# Tuning a minibinder for NIF3

The target is the NGG1p interacting factor NIF3 from the Microgenomates group.

Target sequence: MKYKLCIFAPDNPKMIERLIDVASQAGAGVMGKYSHCAFITKGVGTWKSEKGAHPFIGKVGETSTETEVKIEMICFTDSITDVVRAIREVHPYEEPAIDFWKLEE

Starting binder sequence: SRREEIRDRARRPVNALIAIGAEEAELRELRRRVAEEDDGSKRVAFGTIRELMRAAAAANPGDEFISRVHEHIEANLDELERRL

Here is the predicted structure of the unmutated complex.
């Protein structure tokens, strides 16, 4: 049983490399004899930081628009908890978007 | 707890240094210091983080991403120091 894992992050090469590395060392992106397997999509993220937030970028009360990446990796169900934890340990966002959903076969 | 919350929040400024290519040994030491119970050790780590970001911003004038990260780190550390 596998998940598709999605990590949203700043469009910064060093950050992208680090996130893939910790996720793969915890079990994501492993396909046969290959590790660190990921697909990276560049895009634009938007958000509004509400009262009490401590945003990595942006100001409370304002809508933010930033270039971001979506990092997609495959992850087996027995590794997902460890993978999510590893990503959170190095991610700079207060509330990083880390989504996963089950894959059919 | 308040101690765990401060520790977890202090990790984010350290993690932001990844964006400017900070050495892994340096990041490991900073993570260790911000996790210690001693507020003096945390304040030393915060000072080091500020110095690294200021040097990166000075070396990259006009880099908007580095400038925004620098501003964010300064603000985050100011708030954390008030809570110590």
């Amino acid at each position: 049983m596998k998940y598709k894992l999605c990590i949203f992050a700043p469009d910064n090469p060093k950050m992208i490399e680090r996130l893939i590395d910790v996720a793969s060392q915890a079990g994501a992106g492993v396909m046969g004899k290959y590790s660190h397997c990921a697909f990276i999509t560049k895009g634009v993220g938007t958000w509004k930081s509400e009262k009490g937030a401590h945003p990595f970028i942006g100001k409370v009360g304002e809508t933010s628009t930033e270039t971001e990446v979506k990092i997609e990796m495959i992850c087996f169900t027995d590794s997902i908890t460890d993978v999510v934890r590893a990503i959170r340990e190095v991610h700079p966002y207060e509330e990083p978007a880390i989504d996963f959903w089950k894959l059919e076969e | 707890s308040r101690r765990e919350e401060i520790r977890d929040r202090a990790r984010r400024p350290v993690n932001a240094l990844i964006a400017i290519g900070a050495e892994e040994a340096e990041l490991r030491e900073l993570r260790r210091r911000v996790a210690e119970e001693d507020d003096g050790s945390k304040r030393v780590a915060f000072g080091t983080i500020r110095e690294l970001m200021r040097a990166a911003a000075a070396a990259n004038p006009g880099d908007e991403f580095i400038s925004r990260v620098h501003e964010h780190i300064e603000a985050n550390l100011d708030e954390l120091e008030r809570r110590l």

All structures and outcomes here come from a structure prediction model, and real binding may differ.

## p.Glu51Arg

What happens when p.Glu51Arg reverses a charge in the binder's third helix? Predicted affinity stays about level with the reference, meaning the best design so far, which here is the starting binder. Neither side chain makes lasting contact with the target, so the charge probably has little to act on. Glu51 stays.

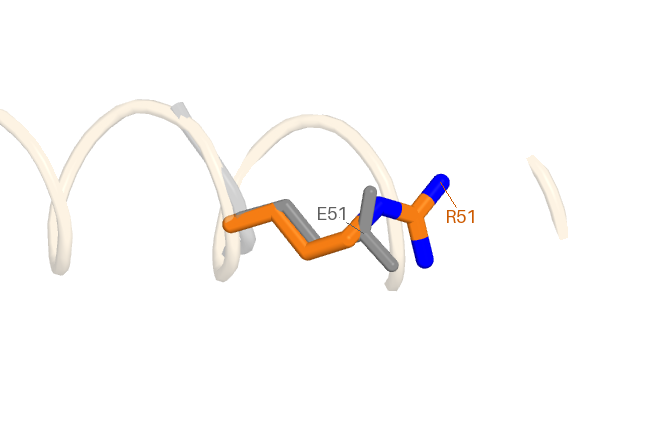
The p.Glu51Arg site, with the old side chain gray, the new one orange, and no target residues (blue in these close-ups) near enough to draw. Dashes in these pictures mark polar contacts in a single prediction; only those that persist from model to model count as bonds in the text.

## p.Phe65Asn

How does the fourth helix take p.Phe65Asn, an aromatic ring exchanged for a small amide? Computed binding goes down. In the reference, Phe65 rests against the target's Pro10, Asn12 and Ile57, whereas the new design cannot be placed on the target with confidence. Asparagine is probably too small and polar to cover this largely nonpolar patch, and Phe65 is kept.

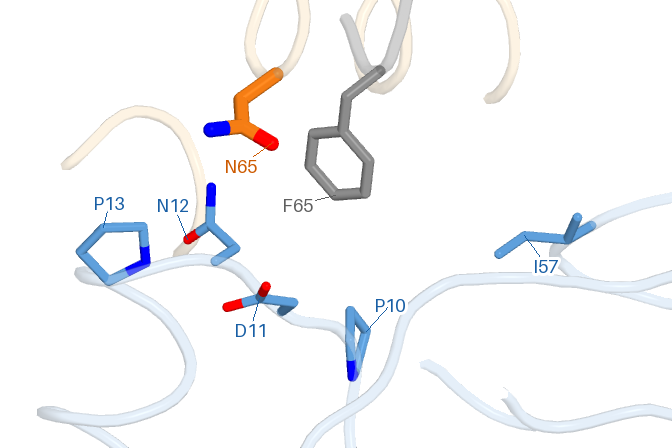
p.Phe65Asn beside the target's Pro10, Asp11, Asn12, Pro13 and Ile57.

## p.Gly21Glu

What does p.Gly21Glu do in the loop after the first helix? It is predicted to diminish binding. Gly21 only grazes the target's Lys14, and although glutamate could in principle pair with that lysine, the model finds no reliable binding arrangement. The loop may need a backbone shape that glycine adopts more easily, so the reference keeps Gly21.

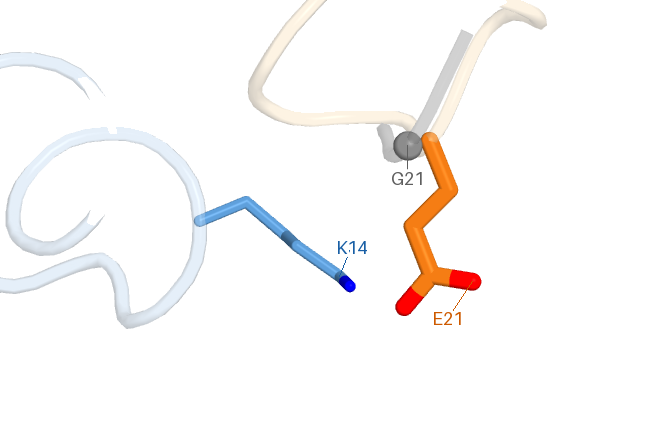
p.Gly21Glu beside the target's Lys14.

## p.Thr48Val

Does it matter if p.Thr48Val replaces a hydroxyl with a methyl in the third helix? Computed binding is essentially unchanged. Neither residue engages the target consistently. Elsewhere, the binder's Asn15 loses its hydrogen bond to the backbone of target Val90, and its His72 slips off target Pro55, at no evident cost. The substitution is set aside.

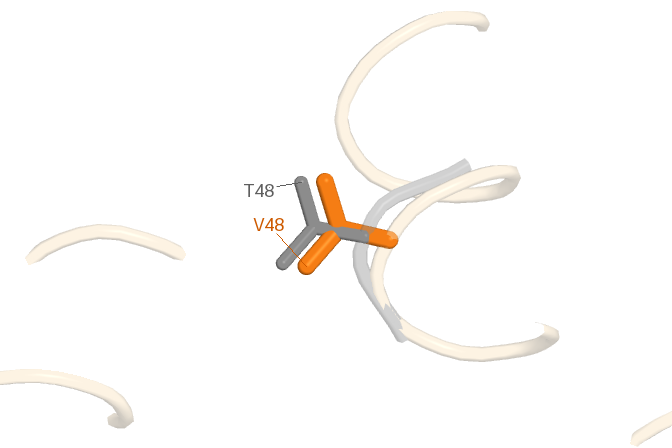
p.Thr48Val, with no target residue close enough to show.

## p.Asn15Gln

What follows when p.Asn15Gln lengthens a side chain in the first helix by one methylene? Predicted affinity falls. Asn15 lies against the target's Val90 and hydrogen-bonds to the backbone of Glu89, Val90 and His91; with glutamine, the binder's placement becomes uncertain. Backbone partners have little freedom to move, so the same amide on a longer stalk probably overshoots them. Asn15 remains.

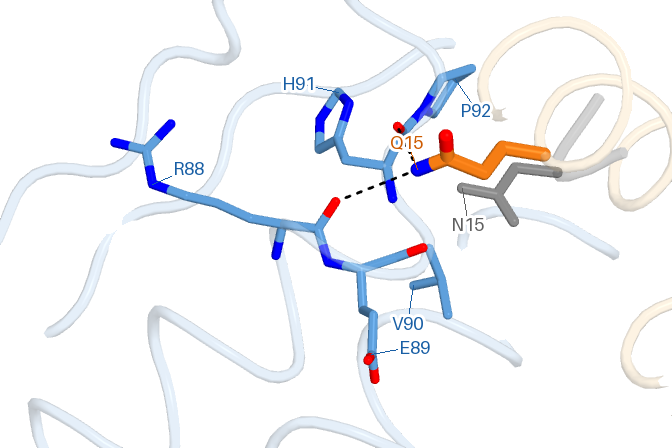
p.Asn15Gln beside the target's Arg88, Glu89, Val90, His91 and Pro92.

## p.Pro13Leu

How does the design respond to p.Pro13Leu, also in the first helix? Computed binding goes up, and this becomes the reference. Neither residue has a stable contact with the target, but the neighboring binder Arg12 gains a salt bridge to target Glu94. Meanwhile, binder His72 stops leaning on target Pro55, and binder Glu79 loses its hydrogen bond to target His54.

Proline lacks the backbone hydrogen that helps hold a helix together. Leucine may therefore act indirectly, steadying the helix that carries several contact residues.

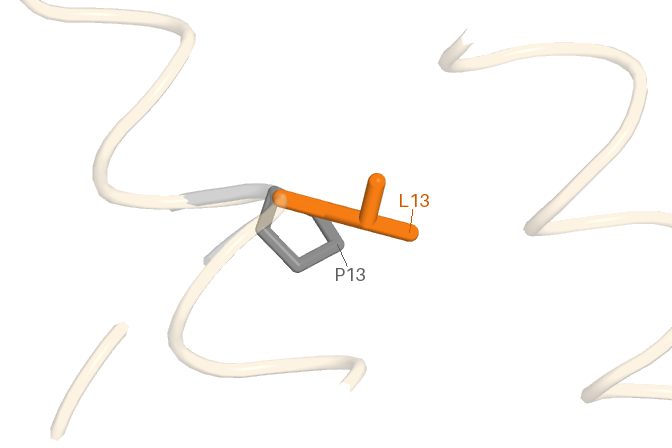
p.Pro13Leu, with no target residue within drawing range.

## p.Ala19Tyr

What comes of p.Ala19Tyr, which puts a large ring near the end of the first helix? Predicted affinity falls sharply. Tyrosine touches the target's Pro10, Asn12, Met15, Phe56 and Pro92, but the backbone hydrogen bond from Ala19 to target Asn12 disappears. The binder's Arg12 also loses its salt bridge to target Glu94, and its Asn15 loses both hydrogen bond and packing with target His91.

The ring seems to wedge the helix out of position, so touching more of the target need not mean fitting it better. The reference retains Ala19.

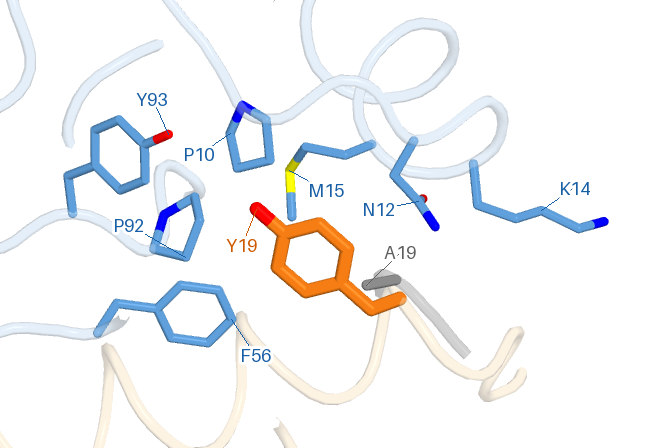
p.Ala19Tyr among the target's Pro10, Asn12, Lys14, Met15, Phe56, Pro92 and Tyr93.

## p.His72Ser

What if p.His72Ser shrinks a side chain in the fourth helix? The substitution is predicted to boost binding. Serine gives up histidine's packing against the target's Phe56 but keeps the hydrogen bonds to the backbone of Pro55 and Phe56. Nearby, binder Arg68 now lies against target Ile57 and Glu66, and binder Val69 also reaches Ile57.

The smaller residue plausibly lets the helix settle closer to this target loop. Ser72 joins Leu13 in the reference.

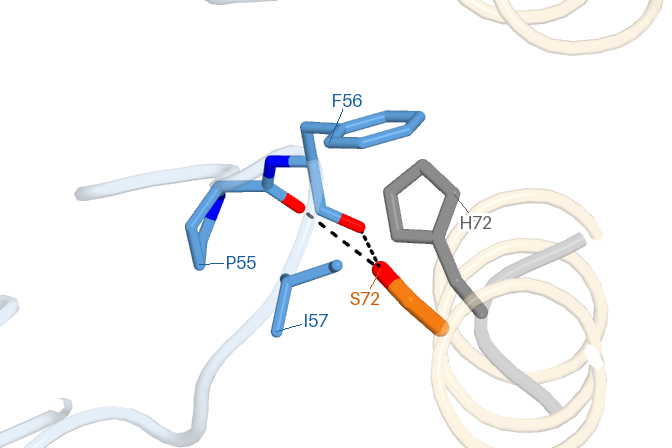
p.His72Ser beside the target's Pro55, Phe56 and Ile57.

## p.Thr48Val with Leu13 and Ser72

Does p.Thr48Val behave differently in the updated binder? Predicted affinity again holds steady. Threonine and valine still form no persistent contact with the target, which suggests that this position has little say in recognition. Thr48 is left in place.

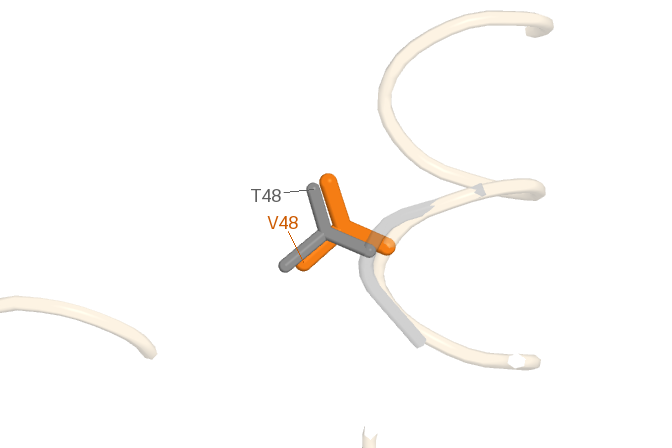
p.Thr48Val in the updated binder, with no target residue near enough to draw.

## p.Glu36Arg

What is the effect of p.Glu36Arg, a charge reversal in the loop after the second helix? Computed binding hardly moves. As at position 51, neither glutamate nor arginine finds a regular partner on the target. The reference continues with Glu36.

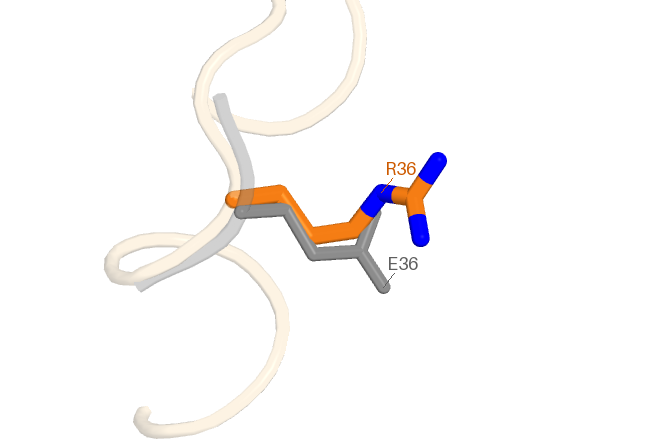
p.Glu36Arg, with no target residue close enough to appear.

## p.Ala19Val

How does the first helix fare with p.Ala19Val, which adds a small branched side chain? Predicted affinity rises. Valine preserves the backbone hydrogen bond to the target's Asn12 while nestling against Asn12, Met15 and Phe56, although binder Arg9 loses a hydrogen bond to target His54.

Together with the tyrosine design, this suggests a small, mostly hydrophobic hollow that alanine underfills and tyrosine overfills. Val19 is carried into the reference.

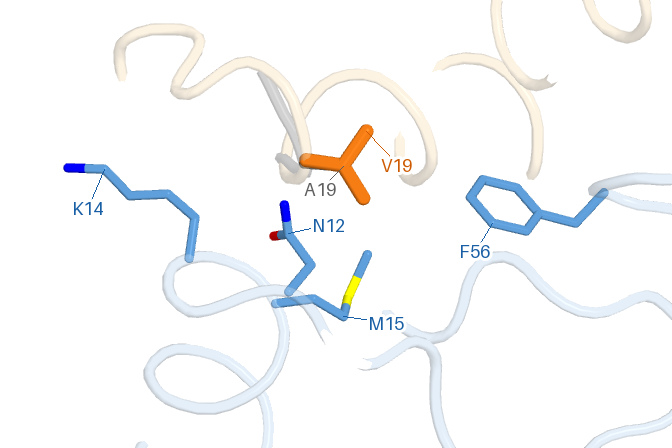
p.Ala19Val beside the target's Asn12, Lys14, Met15 and Phe56.

## p.Arg31Gly

What happens when p.Arg31Gly removes a side chain from the second helix? Computed binding goes down steeply, and the model loses confidence in where the binder sits. Arg31 lies near the target's Arg18, and removing a positive charge beside another might have seemed helpful, so the contacts do not explain the result.

Glycine in mid-helix may destabilize the fold, or the arginine may support the binder's own structure. This design cannot separate those possibilities, and Arg31 stays.

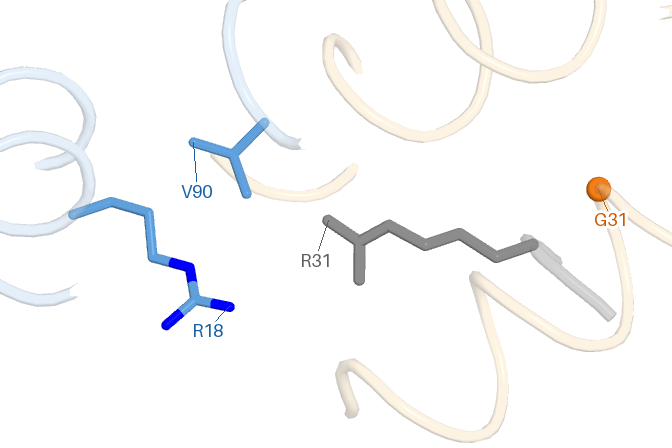
p.Arg31Gly near the target's Arg18 and Val90.

## p.Arg11Lys

Does p.Arg11Lys, one basic residue for another in the first helix, make a difference? Predicted affinity is much the same. In the reference, Arg11 hydrogen-bonds to the backbone of the target's Arg88. Lysine instead forms a salt bridge with target Glu89, and binder Arg9 regains its hydrogen bond to target His54. These polar interactions appear roughly interchangeable, and Arg11 is retained.

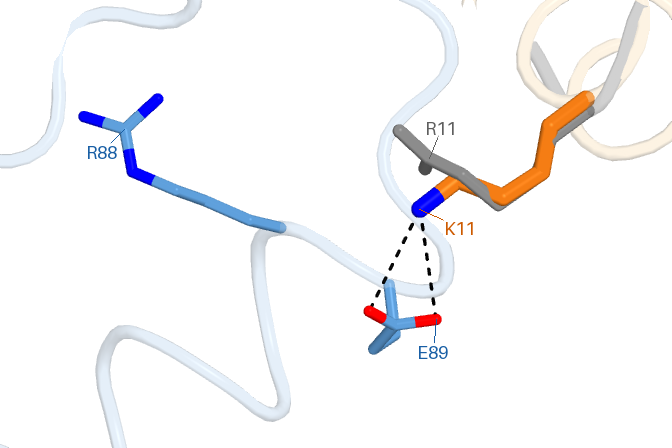
p.Arg11Lys beside the target's Arg88 and Glu89.

## p.Arg12Tyr

What about p.Arg12Tyr, which trades a charge for an aromatic ring at the next position? This is predicted to diminish binding. Arg12 both lies along the target's Glu94 and forms a salt bridge with it, while tyrosine keeps only the packing. The missing bridge is the visible difference, but the stiff ring could itself be a poor fit, and this design alone cannot assign the cause. The reference keeps Arg12.

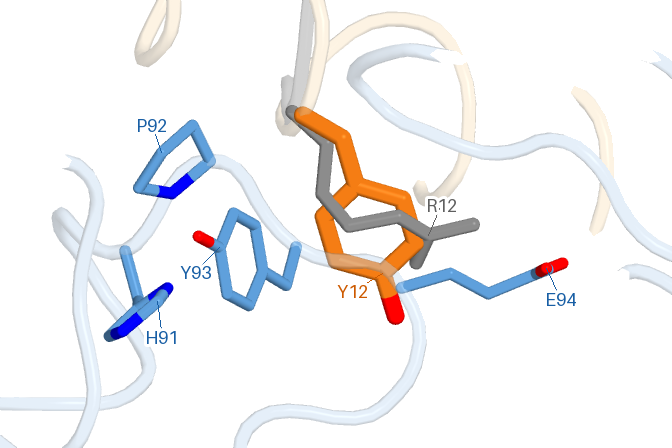
p.Arg12Tyr beside the target's His91, Pro92, Tyr93 and Glu94.

## p.Arg12Leu

And how does p.Arg12Leu, an aliphatic replacement at the same position, compare with the reference? Computed binding shows no clear change. Leucine also lacks the salt bridge, but it sits against the target's Tyr93 as well as Glu94. Binder Arg9 recovers its hydrogen bond to target His54, while binder Asn76 loses one to the backbone of target Pro55.

The salt bridge thus appears dispensable when other contacts compensate, which tyrosine apparently cannot arrange. With no advantage to leucine, Arg12 remains.

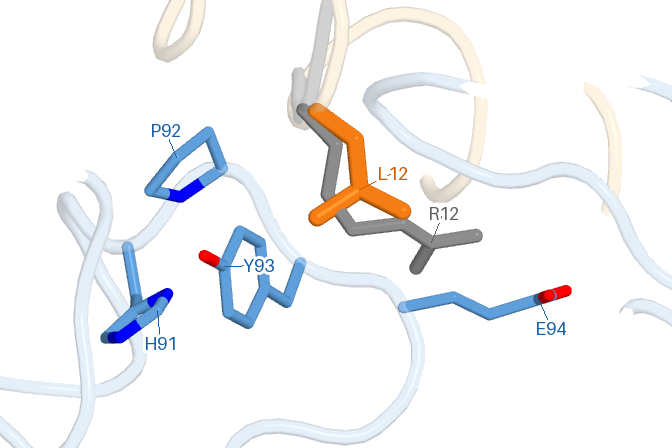
p.Arg12Leu beside the target's His91, Pro92, Tyr93 and Glu94.

## p.Ile18Tyr

What results when p.Ile18Tyr swaps a branched side chain for a ring in the first helix? Predicted affinity falls. Ile18 rests on the target's Lys14, Met15 and Arg18. Tyrosine keeps the latter two contacts and adds a hydrogen bond to Arg18, but it leaves Lys14, and binder Phe65 comes away from target Asn12. The new bond probably fails to repay the disturbed packing, so Ile18 is kept.

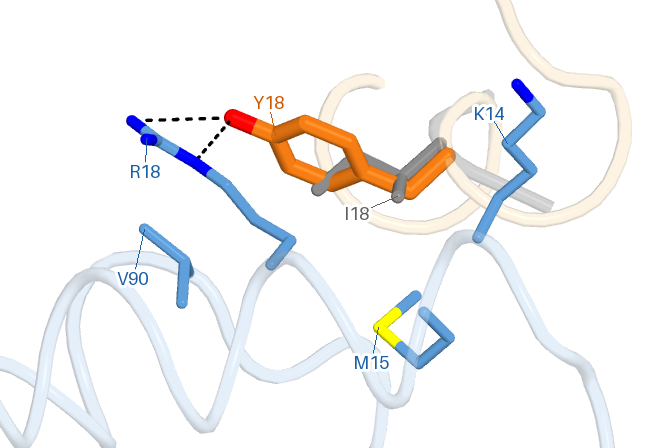
p.Ile18Tyr beside the target's Lys14, Met15, Arg18 and Val90.

## What the target wants from a binder

The best design overall carries p.Pro13Leu + p.His72Ser + p.Ala19Val. Its interface is modelled with confidence, and its predicted affinity is far above that of the starting binder.

Best binder sequence: SRREEIRDRARRLVNALIVIGAEEAELRELRRRVAEEDDGSKRVAFGTIRELMRAAAAANPGDEFISRVHESIEANLDELERRL

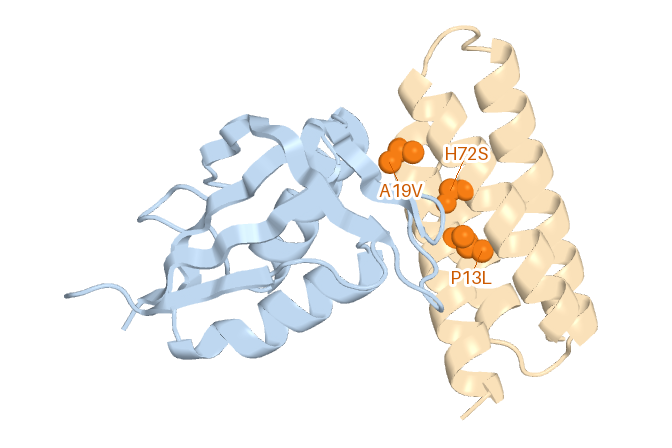
The whole complex, with the target pale blue, the binder pale orange, and side chains that differ from the start as orange spheres.

The binder's first and fourth helices carry most of the interface. The predictions favor closely fitted nonpolar side chains around the target's Pro10, Asn12, Met15, Phe56 and Ile57: branched residues at binder positions 18 and 19 and a phenylalanine at 65, supported by Ala16 and Val69. They also favor short polar side chains that bond to the target's backbone, with binder Asn15 addressing Glu89 through His91 and binder Ser72 addressing Pro55 and Phe56.

The charged positions tested in the first helix are more forgiving, since binder position 11 accepts arginine or lysine and position 12 arginine or leucine. Binder Glu24, Arg68 and Glu71 form salt bridges with target Arg18, Glu66 and Lys59, respectively, though their worth is untested. The substitutions at binder positions 36, 48 and 51 leave computed binding about where it was.

In the binder, the predictions argue against tyrosine at 12, 18 or 19, a longer amide at 15, a small amide at 65 and glutamate in place of Gly21. They also favor looking after the fold, with leucine rather than proline at 13 and no glycine at 31.